The target is a TetR/AcrR family transcriptional regulator from Streptomycetaceae. The site is a largely helical surface that combines hydrophobic side chains with charged and polar ones, and the binder is a 64-residue minibinder with three helices.

Target sequence: MNREINMQDLHSEEREAEPSPRFGPALRSRARVLEAAQEAFASEGLGIPLDEIARRAGVGSGTIYRHFTSKEALFETIVLGRLEQLADQAEKLADSDDPAAAFFQFLSLTIEEGSVRRDMVDALAGEDVDASAAVPRTRRRLRRGIGKLLFNTQQAGAVRDDISVADLMALITGLILARNHNDGGAAVPQRVLSVVRDGLRHGCANNVTAVPPVRPDGTDRGEQ

Starting binder: SYAALWMIMFMYIRLNEEELRPFLDYEEGYLKRKLKEAKEEGDKKKIKDAREALKLIKIIRGKM

Backbone model:
């Protein structure tokens, strides 16, 4: 008798052929809000009203405020999702049996901008996480993973051993700034990425004395 | 466009405070120049975009 009752319950839920929405309607609403917000912020910026995000997500205004007390809290949650995604990738690649390939793969992932992935949105929807507290912890986790990744590839002899994580982050940030400021709006050209990869390789640190560069502004003091 | 917002966010999520501050200072100066240019051109979309990016920088500085 108990087994027959249990089978009837399971059969009823199996007939819908979907995750049990009756057990998690709030989580599905939260996931829809996160997805809509990410798209809206990317296309329209932070000026979009929270109520408009609710409308696009197909949820009531009261429902969105139950999940997010403010637009800033919503934005911070999306930031955490991206940070967790990057930290996970750094940790995964740091365990690779091919450190050089893993390092350059992570470099490419970091340079590419992107939205929080759908599977990360679903994970965030299932967690009641204080994003303001979690961001610094996850950033530390990310930087530890990057440190391991860089160290492993330096030890393998694939990347020059005179750069730090801070140097690497400055290089990546400079590339992203240059891409963003270019009126063409284009991705970083493959030629530029190739120069960056070549400069990171082991052995490129030992340059001979070079001819002094010509300064663009023609300053007399910059000749060398 | 909104690429500036995502670029600022990626700096925030990756950089420690000491690393982040110089990049925010640089980007703020750049955005203020672009805002002035956009106002002179009367380009409302560029004005809005620059103002939103500057607002995000202010929010991030408040969290540092």
């Amino acid at each position: 008798m108990n087994r027959e009752i249990n089978m009837q319950d399971l059969h009823s839920e199996e007939r819908e052929a979907e995750p049990s929405p009756r057990f998690g309607p709030a989580l599905r609403s939260r996931a829809r809000v996160l997805e809509a917000a990410q798209e809206a912020f990317a296309s329209e910026g932070l000026g979009i009203p929270l109520d408009e995000i609710a409308r696009r997500a197909g949820v009531g205004s009261g429902t969105i405020y139950r999940h997010f007390t403010s637009k800033e809290a919503l934005f911070e949650t999306i930031v955490l999702g991206r940070l967790e995604q990057l930290a996970d990738q750094a940790e995964k690649l740091a365990d690779s049996d091919d450190p050089a390939a893993a390092f350059f793969q992570f470099l490419s992932l970091t340079i590419e901008e992107g939205s929080v992935r759908r599977d990360m949105v679903d994970a965030l929807a299932g967690e009641d996480v204080d994003a303001s507290a979690a961001v610094p912890r996850t950033r530390r986790r990310l930087r530890r993973g990057i440190g391991k990744l860089l160290f492993n590839t330096q030890q393998a002899g694939a990347v020059r051993d005179d750069i730090s994580v801070a140097d690497l982050m400055a290089l990546i940030t400079g590339l992203i700034l240059a891409r963003n400021h270019n009126d063409g709006g284009a991705a970083v050209p493959q030629r530029v990425l190739s120069v960056v990869r070549d400069g990171l390789r082991h052995g490129c640190a030992n340059n001979v004395t070079a001819v002094p560069p010509v300064r663009p502004d023609g300053t007399d003091r910059g000749e060398q | 466009s909104y690429a500036a917002l995502w670029m600022i966010m990626f700096m925030y999520i990756r950089l420690n405070e000491e690393e982040l501050r110089p990049f925010l200072d640089y980007e703020e100066g750049y955005l203020k120049r672009k805002l002035k240019e956009a106002k002179e051109e009367g380009d409302k979309k560029k004005i809005k975009d620059a103002r939103e990016a500057l607002k995000l920088i202010k929010i991030i500085r408040g969290k540092m």

All structures here are computed, and the effects on binding are estimates that no experiment has tested. Each round makes one mutation in the best binder so far, called the reference.

## Round 1: Phe10Ser

By the model's reckoning, Phe10Ser gives a far weaker binder than the reference, the starting design. Phe10, in the binder's first helix, rests against target Arg82 and Glu113. With serine, the binder cannot be placed reliably, probably because a small polar group cannot fill the space the ring leaves.

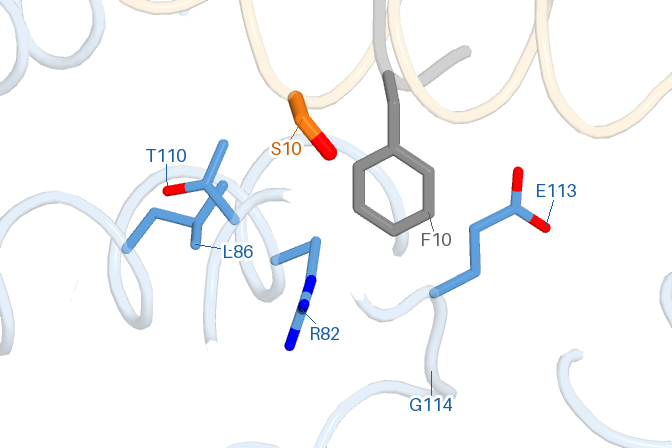
Phe10Ser overlaid on the reference pose near target Arg82 and Glu113, with the old side chain gray, the new one orange and target residues blue. Each close-up shows one of several predicted models, with close polar atoms joined by dashes; only those that persist from model to model count as bonds in the text.

## Round 2: Lys63Ile

The predicted affinity of Lys63Ile comes out far behind the reference. Lys63, in the binder's third helix, forms a salt bridge with target Glu76. Isoleucine has no charge to offer, which may be why the variant finds no dependable binding position.

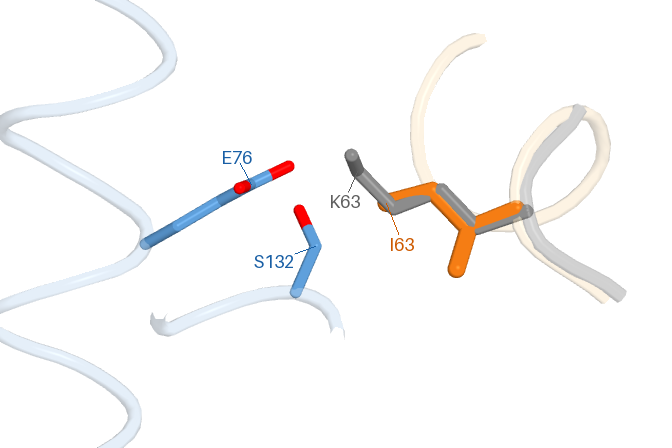
Lys63Ile overlaid on the reference pose, with target Glu76 and Ser132.

## Round 3: Asn16Glu

Modeled binding strength for Asn16Glu is much higher than for the reference. Asn16, in the loop after the binder's first helix, lies against target Arg143. Glutamate keeps that contact and adds a salt bridge. Packing also shifts elsewhere, but the charge pairing is the likeliest source of the gain. This variant becomes the reference.

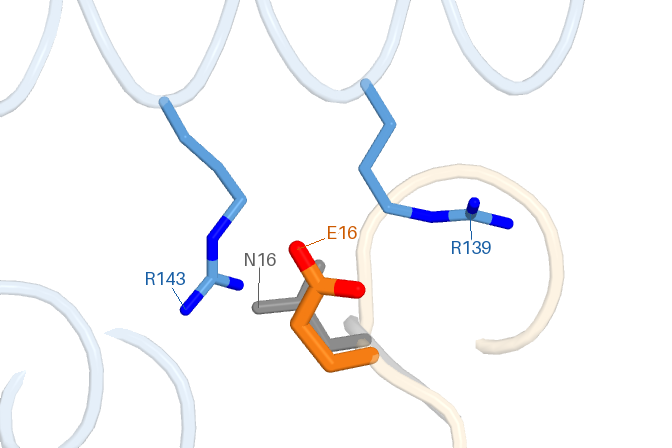
Asn16Glu with target Arg139 and Arg143.

## Round 4: Lys55Arg

For Lys55Arg against the reference, the computed verdict is roughly a tie. Lys55, in the binder's third helix, only grazes target Glu72, whereas arginine forms a salt bridge with it. At the interface edge, that pairing may barely repay the cost of displacing water. Lysine stays.

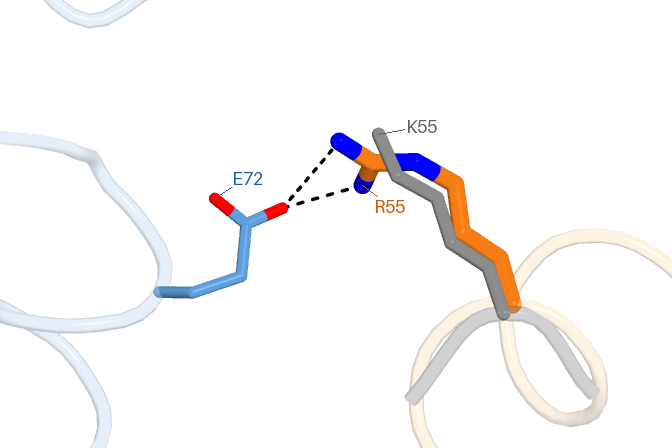
Lys55Arg with target Glu72.

## Round 5: Met11Val

Met11Val is predicted to underperform the reference by a wide margin. Both side chains touch target Thr173 from the binder's first helix, and other contacts are both gained and lost, so they explain little. Valine is shorter and less suited to helices, and either property could matter.

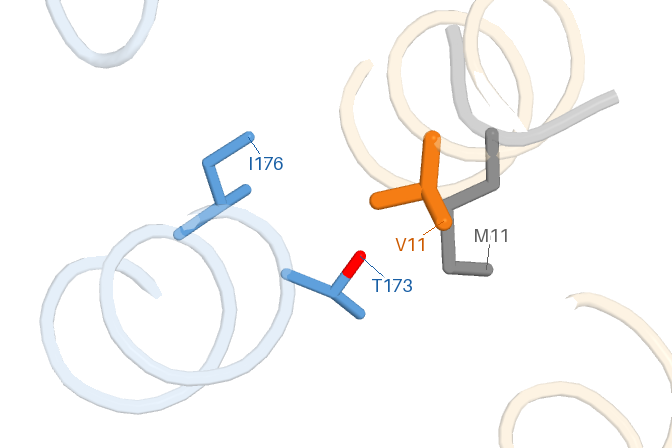
Met11Val with target Thr173 and Ile176.

## Round 6: Leu15Arg

The model rates Leu15Arg a far weaker binder than the reference. The binder's loop residue Leu15 leans on target Met169, and its backbone hydrogen-bonds to target Arg139. The variant has no trustworthy docked structure. Plausibly, the new positive charge suits neither the methionine nor the nearby target arginines.

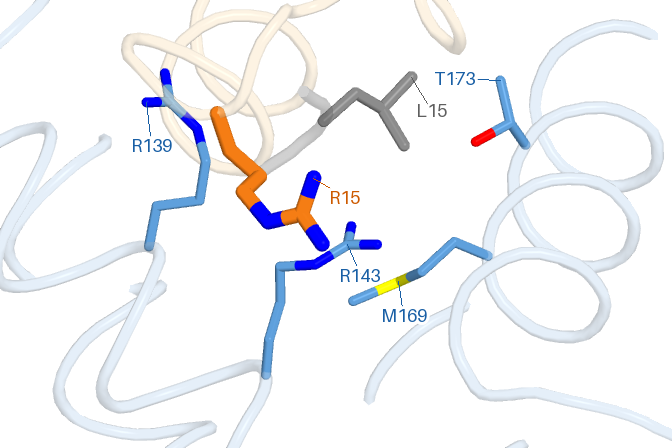
Leu15Arg overlaid on the reference pose, with target Arg139, Arg143, Met169 and Thr173.

## Round 7: Lys55Tyr

In predicted affinity, Lys55Tyr comes out about even with the reference. Where lysine brushes target Glu72, tyrosine lies against it and forms a hydrogen bond, and binder Leu56 gains contact with target Phe75. As with arginine, closer contact here seems to buy little, so lysine remains.

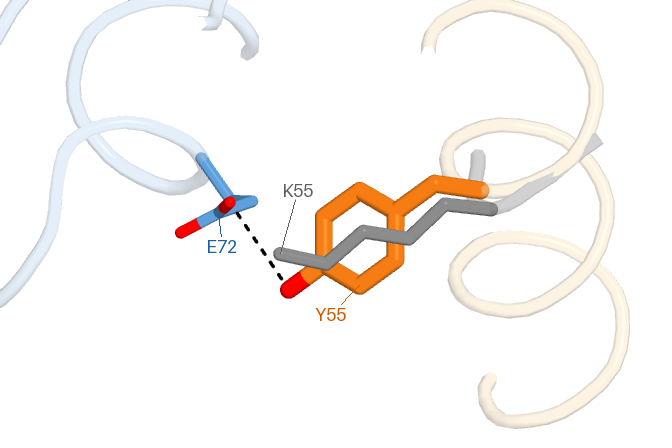
Lys55Tyr with target Glu72.

## Round 8: Glu16Trp

Computed binding strength for Glu16Trp is much lower than for the reference. Tryptophan cannot keep glutamate's salt bridge to target Arg143, and the binder's placement becomes uncertain. Since the earlier design docked with neutral asparagine here, the ring's bulk probably adds to the cost of losing the charge.

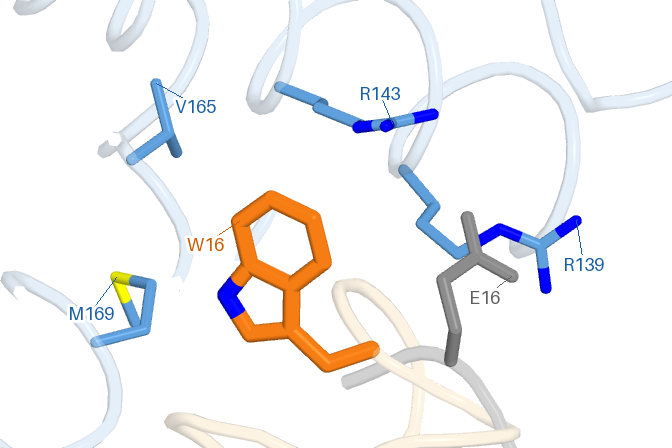
Glu16Trp with target Arg139, Arg143, Val165 and Met169.

## Round 9: Glu19Lys

Set beside the reference, Glu19Lys is predicted to be far worse. Glu19, in the binder's second helix, also forms a salt bridge with target Arg143. No reliable complex emerges with lysine, consistent with attraction turning into repulsion.

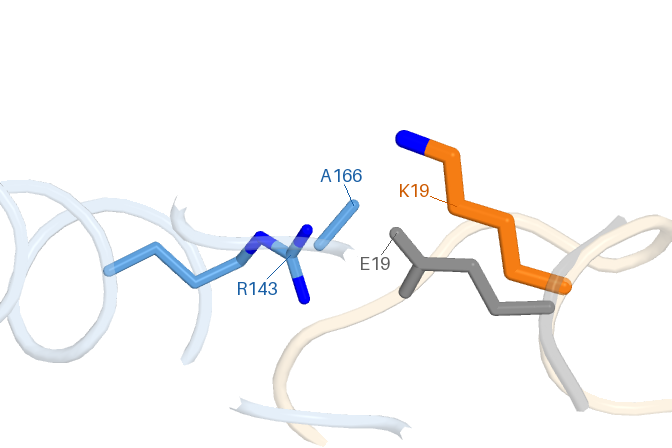
Glu19Lys overlaid on the reference pose, with target Arg143 and Ala166.

## Round 10: Ala3His

Ala3His is expected to underperform the reference. Ala3, early in the binder's first helix, skims target Glu113 and Asn180. Histidine hydrogen-bonds to Glu113 and reaches target Gly185, while binder Tyr2 loses contact with target Phe41. This trade does not clearly account for the decline.

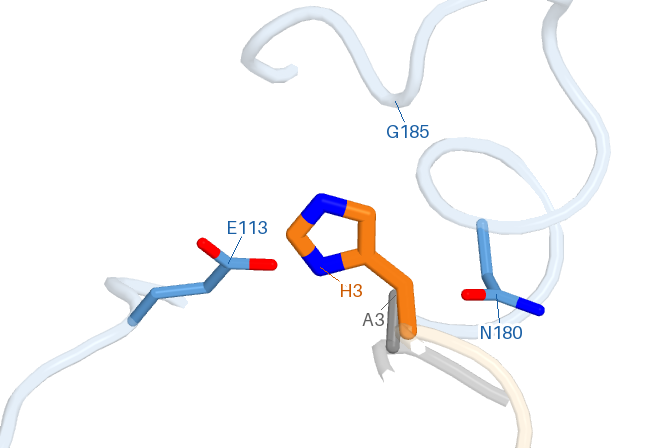
Ala3His with target Glu113, Asn180 and Gly185.

## Round 11: Arg14Glu

By the model's estimate, Arg14Glu binds far more weakly than the reference. Arg14 ends the binder's first helix, touching target Leu83 and Met169 and hydrogen-bonding to Thr173, while its backbone bonds to target Arg143. Glutamate leaves the binder without a dependable position, perhaps because its shorter chain brings a charge among hydrophobic neighbors.

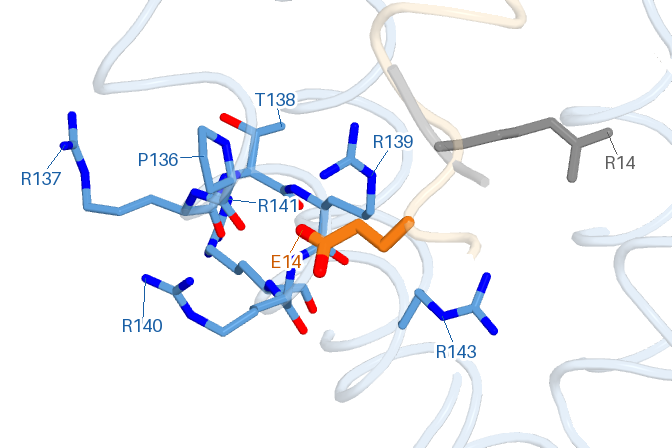
Arg14Glu overlaid on the reference pose, with target residues Pro136 through Arg141, and Arg143.

## Round 12: Ala4Phe

The modeled affinity of Ala4Phe falls behind the reference. Ala4, in the binder's first helix, has only slight contact with target Asn180, and phenylalanine merely skims Asn180 and His181. Despite gains elsewhere, binder Phe23 loses target Ala170 and Thr173, and binder Trp6 loses target Val79. The ring may disturb the fit while adding little itself.

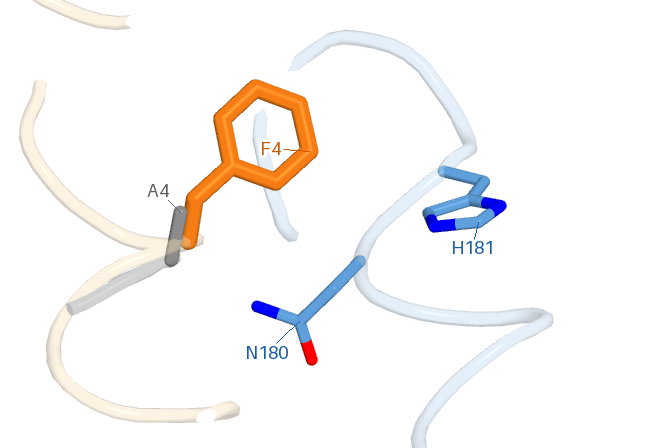
Ala4Phe with target Asn180 and His181.

## Round 13: Ile13Trp

Predicted binding strength for Ile13Trp is far below that of the reference. Ile13, in the binder's first helix, nestles among target Val79, Leu80, Leu83 and Val135. Tryptophan reaches target Glu76 but loses Leu80 and a backbone hydrogen bond to target Arg139. The pocket appears too tight for it.

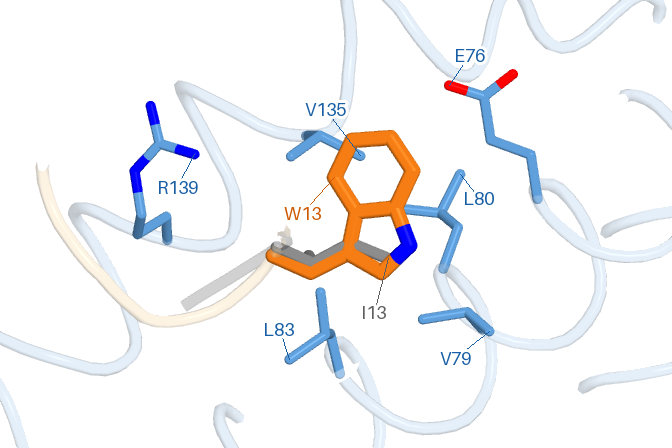
Ile13Trp with target Glu76, Val79, Leu80, Leu83, Val135 and Arg139.

## Round 14: Ile59Trp

For Ile59Trp against the reference, the computed verdict is an improvement. Ile59, in the binder's third helix, touches target Glu72, and tryptophan extends that contact across Ala73 and Glu76. This surface seems to have room for a broad ring, though binder Tyr2 also shifts, toward target Ser43, Glu44 and Gly45. The variant becomes the reference.

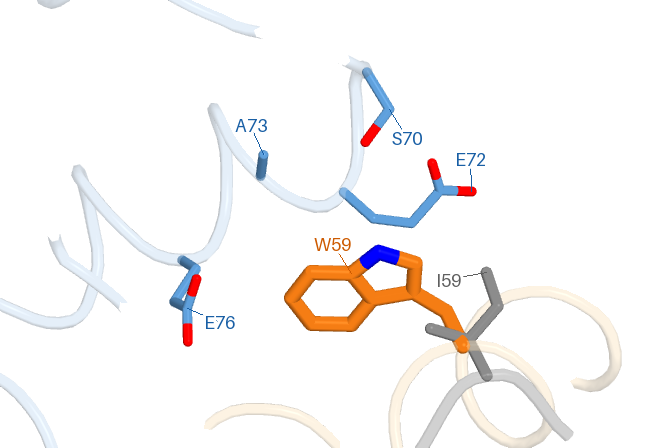
Ile59Trp with target Ser70, Glu72, Ala73 and Glu76.

## Round 15: Lys63Tyr

Lys63Tyr is predicted to fall far short of the reference. Lysine pairs with target Glu76 and hydrogen-bonds to target Ser132, while tyrosine only rests against Ser132. Binder Trp6 also loses target Phe75, Ile78 and Val79. Together with the isoleucine result, this suggests that the positive charge matters.

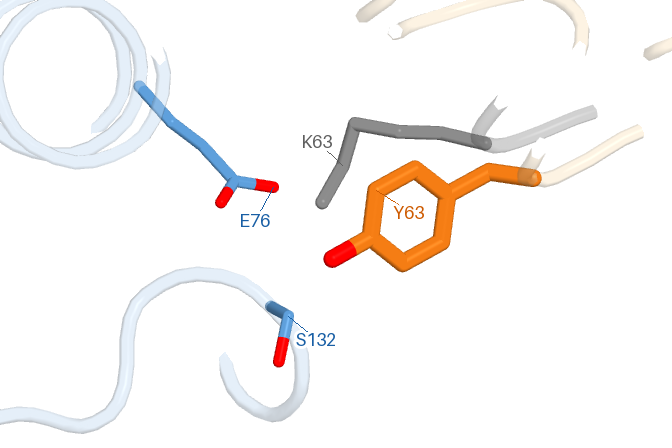
Lys63Tyr with target Glu76 and Ser132.

## Round 16: Arg14Leu

By the model's reckoning, Arg14Leu is a stronger binder than the reference. In this reference, Arg14 touches target Leu142 and hydrogen-bonds to the backbone of target Thr110. Leucine gives up that bond, keeps Leu142 and the backbone bond to target Arg143, and adds target Met169. Binder Tyr2 moves against target Phe41, Ala42 and Phe75. The pocket seems to prefer a hydrophobic side chain, which also fits the glutamate result. The mutation is kept.

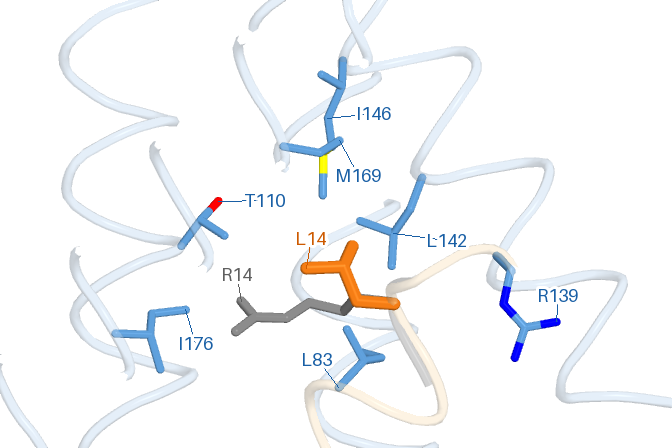
Arg14Leu with target Leu83, Thr110, Arg139, Leu142, Ile146, Met169 and Ile176.

## What the target wants

The best design carries Asn16Glu, Ile59Trp and Arg14Leu. It is predicted to bind far better than the starting design, with a confidently modeled interface.

Final binder: SYAALWMIMFMYILLEEEELRPFLDYEEGYLKRKLKEAKEEGDKKKIKDAREALKLIKWIRGKM

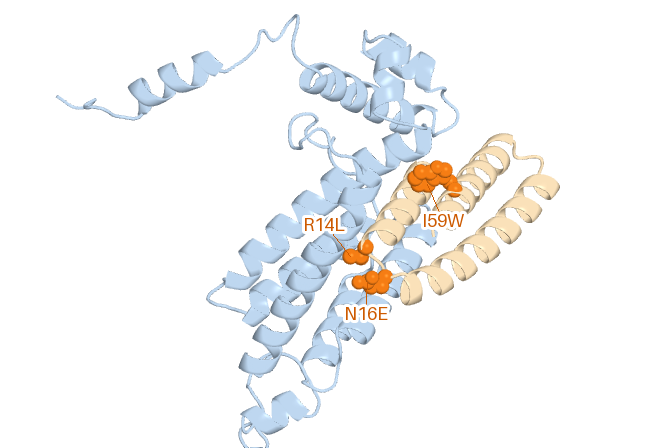
The final complex, with the target pale blue, the binder pale orange and the side chains that differ from the start as orange spheres.

The predictions favor a first helix with well-fitted hydrophobic side chains: Phe10 against target Leu83, Leu86 and Ile176, Met11 against Thr173, Ile13 among Val79, Leu80 and Val135, and Leu14 against Leu142 and Met169. Binder Tyr2, Trp6, Met7 and Met9 extend this face, and Phe23 and Tyr26 meet target Leu177, though none of these was varied.

Around that core, the predictions favor complementary charges: Glu19 for target Arg143, and Lys63 for target Glu76. Glutamate is also preferred at binder position 16, although its salt bridge does not appear in the final model. A broad aromatic ring suits binder position 59, while position 55 accepts lysine, arginine or tyrosine about equally.

The predictions argue against shrinking the binder's side chains at 10 and 11, bulky rings at 3, 4, 13 and 16, negative charge at 14, positive charge at 15 and 19, and losing the charge at 63.